# Nanobody variants against a HEAT repeat protein

The target is a eukaryotic phosphatase PP2A regulatory subunit A/splicing factor 3B subunit 1-like HEAT repeat domain-containing protein.

Target sequence: MVANQLYELCEAVGPEPTRAELVPAYVRLLRDNEAEVRIAAAGKVTKFCRILSPDLAIQHTLPCVKELSSDSSQHVRSALASVIMGMALVLGKEATIEQLLPIFLSLLKDEFPDVRLNIISKLDQVN

Starting nanobody, numbered sequentially along the chain: EVQLVESGGGLVQPGGSLRLSCAASGFTAIFSVESWVRQAPGKGLEWIGRINMGGSTYYNPSLKSLVTISRDNSKNTLYLQMNSLRAEDTATYYCAKLVLAAIKKSKTVILDIYWGQGTTVTVSS

The predicted pose of the binder on its target:
Amino acid sequence: MVANQLYELCEAVGPEPTRAELVPAYVRLLRDNEAEVRIAAAGKVTKFCRILSPDLAIQHTLPCVKELSSDSSQHVRSALASVIMGMALVLGKEATIEQLLPIFLSLLKDEFPDVRLNIISKLDQVN
Amino acid sequence: EVQLVESGGGLVQPGGSLRLSCAASGFTAIFSVESWVRQAPGKGLEWIGRINMGGSTYYNPSLKSLVTISRDNSKNTLYLQMNSLRAEDTATYYCAKLVLAAIKKSKTVILDIYWGQGTTVTVSS
């Protein structure tokens, strides 16, 4: 279950201030030259953001998410689409409206059905 | 197969010292961090500290004066040195390895965690 794994991650990483130290490594993964790495990192980005403070997630991961939303690989964009709705809960209302919503709308209009379907399927999870 | 095995636990008198070991095998991580966590009987998990791949250590402030984490990369072994032990330090001690990135069966693994089975430390007269 996802909740148990998050608890274990947080306990292994340590208190919130020490978690920010992991950010440079994760950012590197989100910007890796290999699409397979970016796919995997994009698919876990919301979970990674949940172990950060909202401020750190907005400052460091959101620019990477914006880049991934226009990634040349549809599979990277599809992975991002599968988790981006959960990011709203992590980032808070202001950042969601100003920065995340444009990204969400871009993915909803993506030329590839897989990307659009991943966004749509996650709307059911929010309900 | 990824495996973490702790050892070095046992009975120790108050004020005593122990060094715990965690031998890792089957790991091909690109980025990882290694941690010690403990669980006292009937309690939740308590983070002791961690060591990053570059060797930087971070500790639970309440335990910082009592513990030292080190790693011998040639033996793929993580250590926890504990000094001035008290009855409240009685717990099962676990090592954990947080894999930020690795390759497993031709797939990229991101943000996964592996735990050892634990070694029990009892501090008693």
């Amino acid at each position: 279950m996802v909740a148990n794994q998050l608890y274990e991650l947080c306990e292994a990483v340590g208190p919130e201030p020490t978690r920010a130290e992991l950010v440079p490594a994760y950012v590197r993964l989100l910007r890796d030259n290999e699409a397979e790495v970016r796919i995997a990192a994009a698919g876990k980005v919301t979970k990674f953001c949940r172990i950060l403070s909202p401020d750190l997630a907005i400052q460091h991961t959101l620019p990477c998410v914006k880049e991934l939303s226009s990634d040349s690989s549809q599979h990277v964009r599809s992975a991002l689409a599968s988790v981006i709705m959960g990011m709203a809960l992590v980032l808070g209302k202001e950042a969601t409206i100003e920065q995340l919503l444009p990204i969400f709308l871009s993915l909803l209009k993506d030329e590839f059905p897989d990307v659009r379907l991943n966004i749509i399927s996650k709307l059911d999870q929010v309900n | 197969e990824v495996q973490l095995v702790e050892s070095g636990g046992g009975l120790v008198q108050p004020g005593g010292s122990l060094r715990l070991s965690c031998a890792a095998s089957g790991f091909t991580a690109i980025f990882s961090v290694e941690s010690w966590v403990r669980q006292a009987p009937g309690k939740g998990l308590e983070w002791i500290g961690r060591i990053n791949m570059g060797g930087s250590t971070y500790y639970n402030p309440s335990l910082k004066s009592l513990v030292t984490i080190s790693r011998d990369n040639s033996k793929n072994t993580l250590y926890l040195q504990m000094n001035s032990l008290r009855a409240e330090d009685t717990a099962t001690y676990y090592c954990a390895k947080l894999v930020l990135a690795a390759i497993k069966k031709s797939k990229t693994v991101i943000l996964d965690i592996y735990w050892g089975q634990g070694t029990t430390v009892t501090v008693s007269s």

All structures and binding effects here come from a computer model's assessment of the interface, not from measurement.

1. What does R50K/N52R do, given that binder Arg50 hydrogen-bonds to target Val13 and Thr18, and binder Asn52 to target Glu21? Computed binding is about level, so the start remains the running best. In a shifted pose, Lys50 still bonds to Val13 and Thr18, and Arg52 forms a salt bridge with Glu21. Binder Tyr58 loses its contacts, perhaps offsetting any benefit.

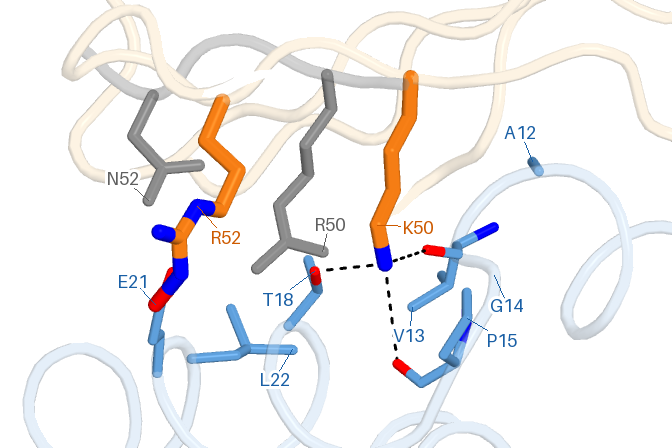
R50K/N52R near target Val13, Thr18 and Glu21, with old side chains gray, new ones orange and target residues blue. Only one of the repeated predictions is pictured each time, with dashes for its possible hydrogen bonds; some don't hold up in repeat predictions, and the text doesn't count them.

2. How does Y58E/K104R fare, when binder Tyr58 rests on target Thr18 and Glu21 and binder Lys104 has no steady partner? It brings a large predicted gain and becomes the running best. The pose shifts, and Glu58 meets target Pro15. Arg104 touches target Val37 and forms salt bridges with Asp32 and Glu34, which may outweigh repulsion from nearby target Arg28, though neither substitution is tested alone.

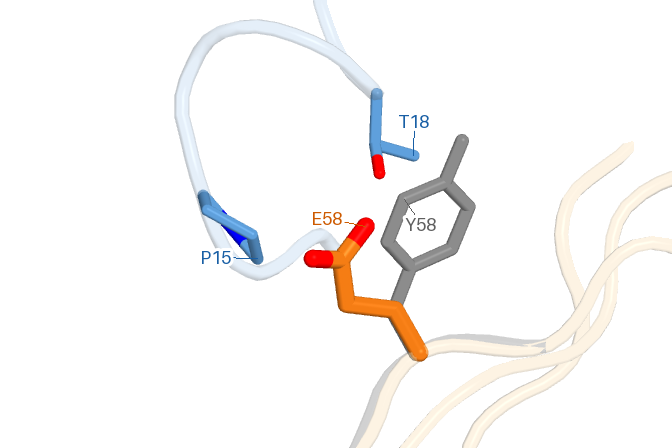
Y58E near target Pro15 and Thr18, with the old binder laid onto the new pose.

3. Binder Val109 contacts target Leu29, Ala40, Ala41 and Lys44, and binder Ile113 touches target Leu9 and Ala12, so what follows from V109W/I113V? The variant is predicted to bind far more weakly. Trp109 keeps only Ala40 and Lys44, while Val113 leaves Ala12 and gains a backbone hydrogen bond to target Ala3. Binder Arg104 loses its salt bridges. Tryptophan may be too bulky to settle between the target's helices.

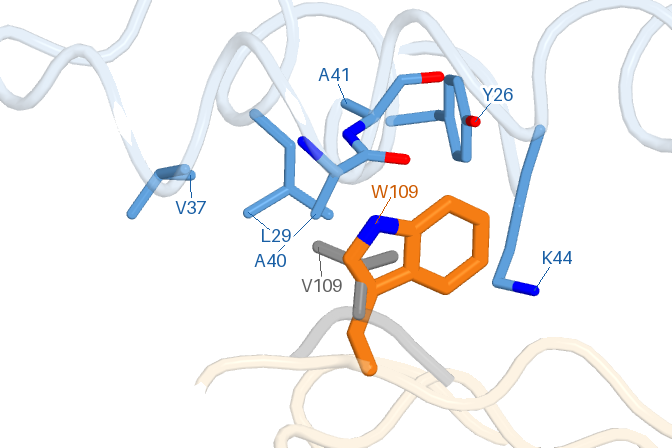
V109W near target Leu29, Ala40, Ala41 and Lys44.

4. What about G54E/A102L, where binder Gly54 makes no lasting contact and binder Ala102 touches target Leu29? This variant is predicted to bind more tightly, and both substitutions join Y58E/K104R in the running best. Glu54 remains without a partner, while Leu102 takes over target Val37 from binder Arg104. Binder Ser35 and Trp47 gain hydrogen bonds to the backbone of target Val13. These bonds or leucine's larger nonpolar surface could explain the gain.

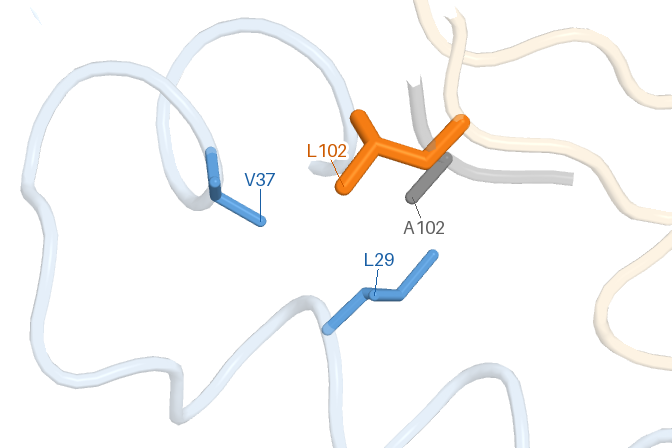
A102L beside target Leu29 and Val37.

5. Binder Arg50 now touches target Thr18 and pairs with Glu21, while binder Leu100 lies against target Leu22, Ala25, Tyr26 and Leu29. What does R50Y/L100F do? Computed binding goes down sharply. Phe100 keeps the same neighbors, but Tyr50 only grazes target Val13. The missing salt bridge is a plausible cause, although crowding by phenylalanine cannot be excluded.

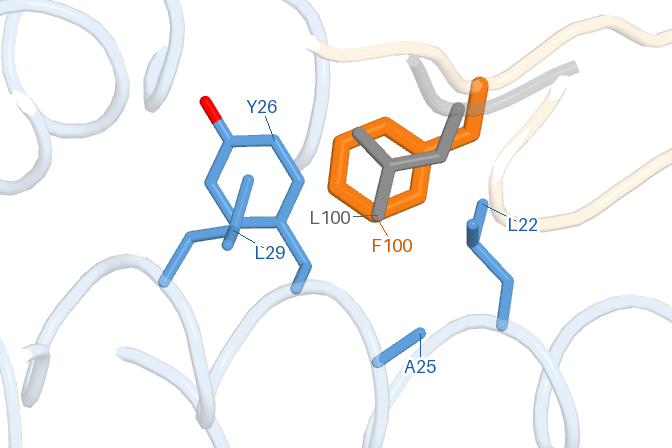
L100F against target Leu22, Ala25, Tyr26 and Leu29.

6. What comes of I30F/F31I, when binder Ile30 touches target Leu29 and binder Phe31 covers target Glu21, Leu22 and Ala25? The result is a poorer predicted binder. Phe30 meets target Arg28 instead, and Ile31 retains only Leu22. Binder Leu111 also loses target Leu22 and Tyr26. A ring at position 31 probably covers this helix better than a branched chain.

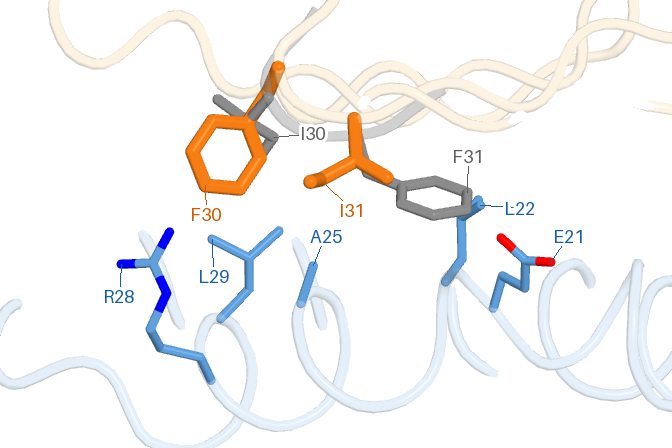
I30F/F31I near target Glu21, Leu22, Ala25, Arg28 and Leu29.

7. How does F31Y/V109L compare, altering that same Phe31 along with binder Val109, which sits against target Leu29, Ala40, Ala41 and Lys44? It is less likely to bind, by the model. Tyr31 hydrogen-bonds to target Glu21 but leaves Ala25, and Leu109 adds target Tyr26 to valine's partners. These contacts do not readily explain the loss.

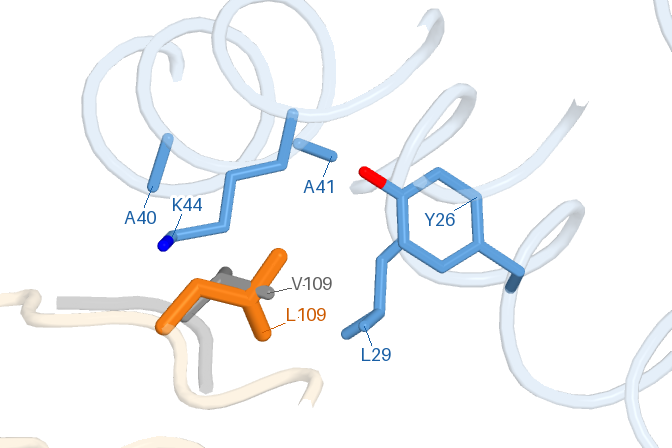
V109L among target Tyr26, Leu29, Ala40, Ala41 and Lys44.

8. What happens with R50T/Y114D, which replaces the binder's salt-bridge partner for target Glu21 and a tyrosine with no steady contact? A large predicted loss follows. The pose shifts, Thr50 bonds to the backbone of target Val13, and binder Ser35 and Trp47 lose their bonds to it. Asp114 finds no partner. The short, neutral threonine may be responsible, though Asp114 could affect the binder's own loop.

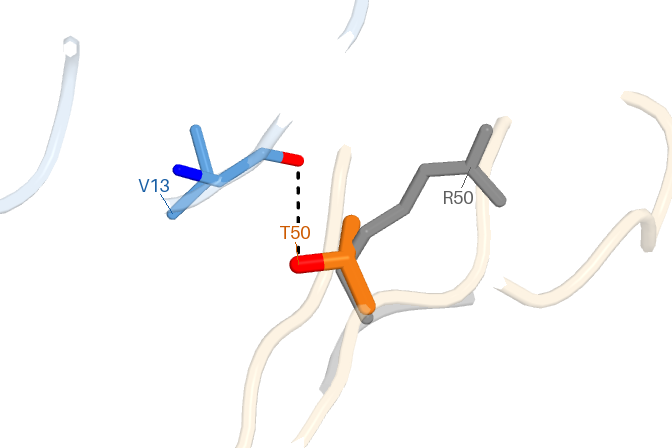
R50T near target Val13, with the old binder laid onto the new pose.

9. Binder Val33 just brushes target Thr18 and Glu21, and binder Ile113 now rests on target Cys10 and Val13. Where does V33R/I113V lead? Predicted binding is much weaker. Arg33 hydrogen-bonds to Thr18, which binder Arg50 no longer lies against, and Val113 moves to target Leu9. Both variants containing I113V fare badly, hinting that isoleucine's extra carbon matters, but neither isolates it.

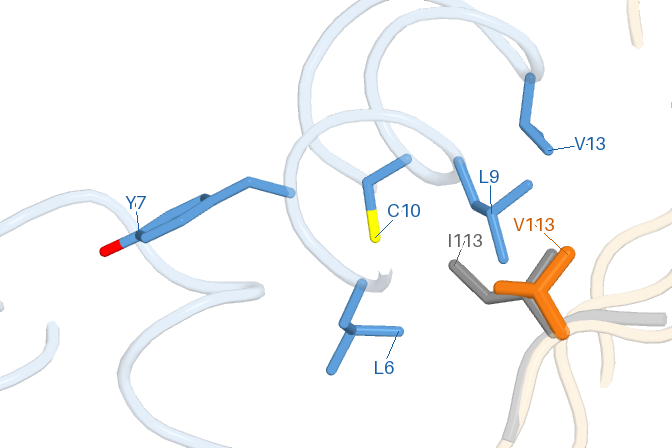
I113V near target Leu9, Cys10 and Val13.

10. Does K107L/Y114V matter, given that binder Lys107 forms a salt bridge with target Glu36 and binder Tyr114 lacks a regular partner? Computed binding hardly moves, and the running best stands. Leu107 still touches Glu36 without the charge pairing, and Val114 makes no steady contact. That salt bridge seems to contribute little, perhaps because water competes for it.

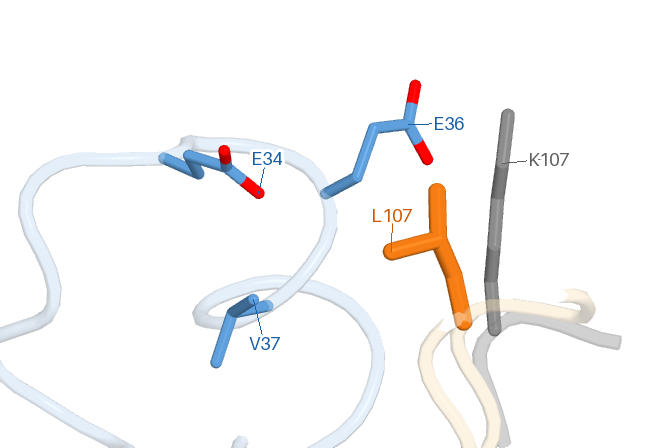
K107L near target Glu34, Glu36 and Val37.

11. Binder Leu111 nestles among target Leu22, Tyr26, Lys47, Phe48 and Ile51, while binder Arg50 engages target Thr18 and Glu21. What is the effect of R50K/L111N? The variant is a far poorer predicted binder. Lys50 preserves arginine's contacts, whereas Asn111 hydrogen-bonds to target Tyr26 and the Lys44 backbone and gives up leucine's other partners. A polar amide probably suits this largely hydrophobic pocket poorly.

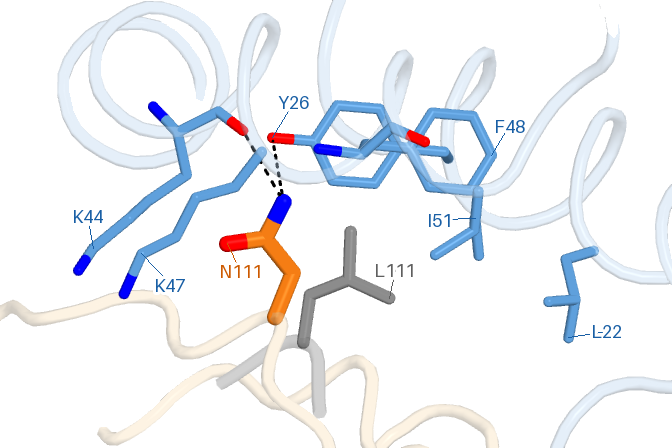
L111N near target Tyr26, Lys44, Phe48 and Ile51.

12. What if L100V/L111Y replaces both the binder leucine lying along target Leu22, Ala25, Tyr26 and Leu29 and the one in that pocket? Computed binding falls steeply. Val100 only skims the helix, and Tyr111 keeps most pocket contacts but loses target Ile51. Valine may be too short for its site, tyrosine too large or polar for the pocket, or both.

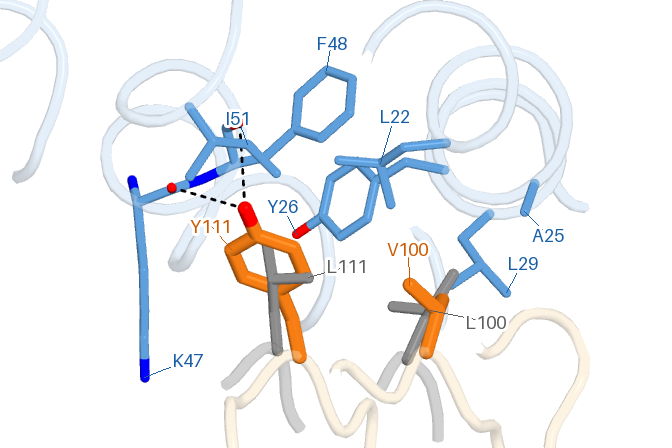
L100V/L111Y near target Leu22, Tyr26, Leu29, Phe48 and Ile51.

13. And V109I/L111G, changing the binder valine beside target Leu29, Ala40, Ala41 and Lys44 together with the pocket leucine? By the model, it is much less likely to bind. Ile109 loses Lys44, and Gly111 retains only a backbone hydrogen bond to target Lys47. With no side chain to fill the pocket, glycine is the likelier cause.

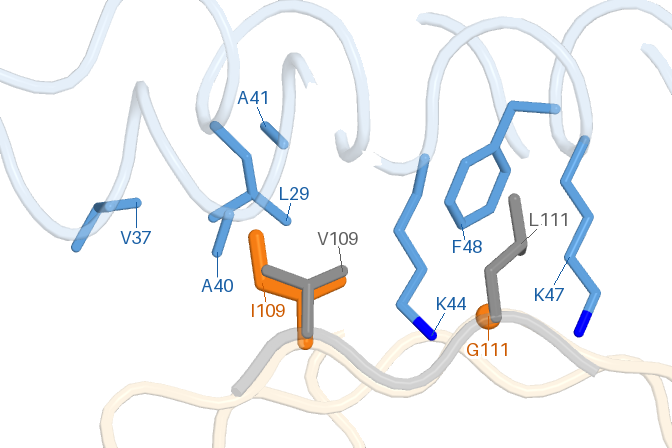
V109I/L111G near target Leu29, Ala40, Lys44, Lys47 and Phe48.

14. What does F31Q/L111D do to a binder whose Phe31 covers target Glu21, Leu22 and Ala25 and whose Leu111 fills the pocket? The predicted loss is large. The model cannot place this variant reliably, so its contacts are unknown. Making both nonpolar side chains polar probably removes important packing, and burying aspartate's charge would be costly.

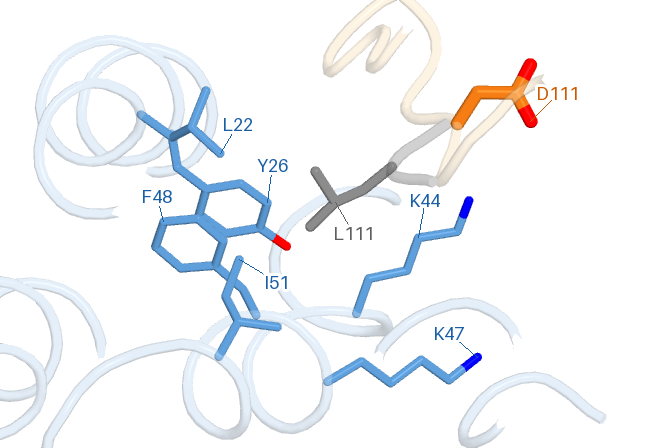
L111D with target Leu22, Tyr26, Lys47, Phe48 and Ile51.

15. Binder Leu100 lies along the target helix bearing Leu22 and Leu29, and binder Asp112 forms a salt bridge with target Lys47. How does L100M/D112Q turn out? It is predicted to bind more weakly. Met100 keeps leucine's partners, while Gln112 offers Lys47 only a hydrogen bond. Losing the charge pair, or having to immobilize a flexible methionine, may account for this.

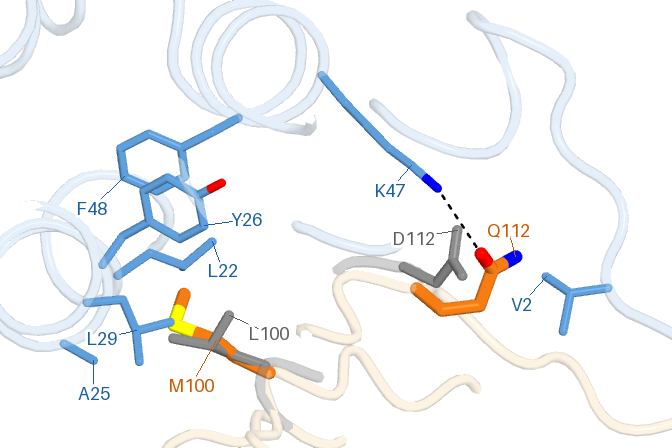
L100M/D112Q near target Leu22, Tyr26, Leu29 and Lys47.

16. What results from I30V/K107R, where binder Ile30 touches target Leu29 and binder Lys107 pairs with target Glu36? Predicted binding is essentially unchanged, so neither substitution is kept. Val30 has no steady contact, and Arg107 maintains the salt bridge. The contact from position 30 appears dispensable.

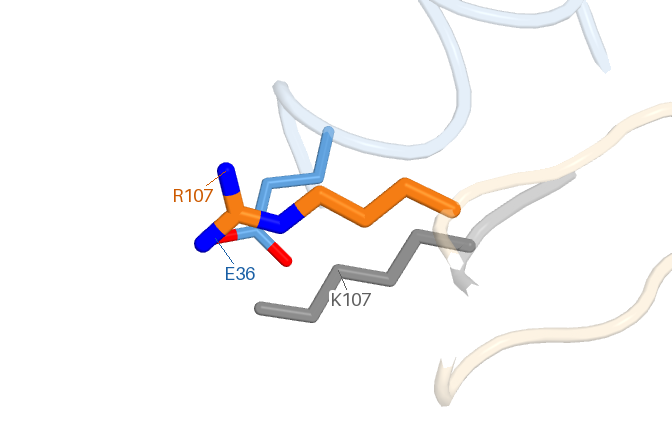
K107R beside target Glu36.

17. How about V33H/L111F, with binder Val33 at the fringe of target Thr18 and Glu21 and binder Leu111 in its pocket? Computed binding goes down. His33 contacts both target residues and hydrogen-bonds to Glu21, while Phe111 keeps leucine's partners and adds target Lys44. However, binder Leu98 loses target Ile51, and binder Ser35 and Trp47 lose their bonds to target Val13. The larger rings may nudge the rest of the interface out of place.

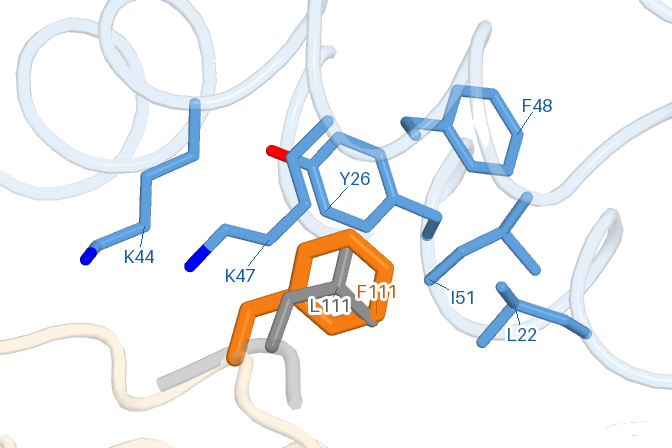
L111F among target Leu22, Tyr26, Lys44, Lys47, Phe48 and Ile51.

18. Binder Phe31 and Arg50 both meet target Glu21, through packing and a salt bridge respectively, so what does F31Y/R50K do? It is predicted to bind about as well as the running best, which stays. Tyr31 trades target Ala25 for a hydrogen bond to Glu21, and Lys50 keeps the salt bridge. Preserving the ring and the charge seems sufficient, which suggests that V109L contributes to the loss in variant 7.

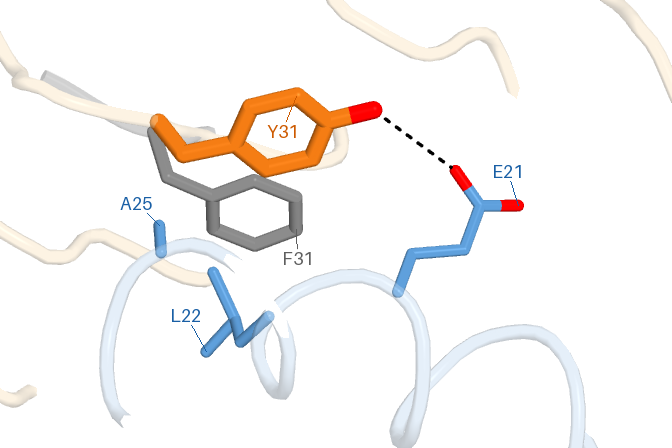
F31Y against target Glu21, Leu22 and Ala25.

The best design overall is variant 4, which carries G54E/Y58E/A102L/K104R. It has a confidently modelled interface and is a far better predicted binder than the start.

Final sequence: EVQLVESGGGLVQPGGSLRLSCAASGFTAIFSVESWVRQAPGKGLEWIGRINMEGSTEYNPSLKSLVTISRDNSKNTLYLQMNSLRAEDTATYYCAKLVLALIRKSKTVILDIYWGQGTTVTVSS

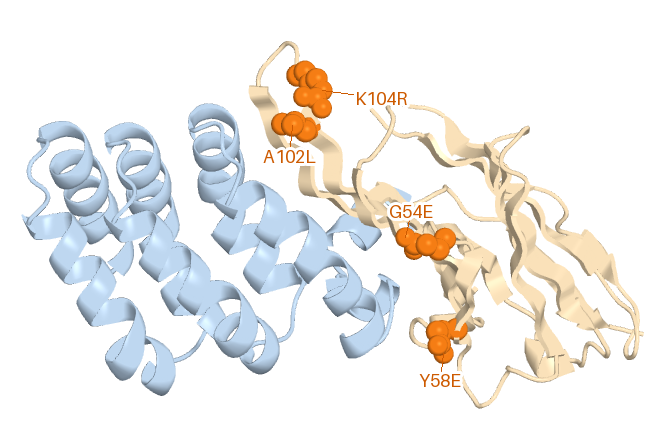
The final complex, with the target pale blue, the binder pale orange and side chains that differ from the start as orange spheres.

The predictions favor a hydrophobic CDR3 fitted closely to the target's helices. Binder Leu111 fills the pocket around target Tyr26, Phe48 and Ile51, and binder Leu100 lies along the target helix from Leu22 to Leu29. Binder Val109 suits target Ala40 and Ala41, and binder Ile113 covers target Cys10 and Val13.

Around this core, the model favors an aromatic ring at binder position 31, arginine or lysine at 50 facing target Glu21, and possibly aspartate at 112 facing target Lys47. Y58E/K104R and G54E/A102L are supported only as pairs, and of these residues only Leu102 has a clear contact in the final complex. Binder positions 30 and 107 appear tolerant.

Because substitutions come in pairs, the cautions are inferences. The predictions argue against polar residues or glycine at 111, extra bulk at 109 or 111, shorter side chains at 100 or 113, and removing the positive charge at 50.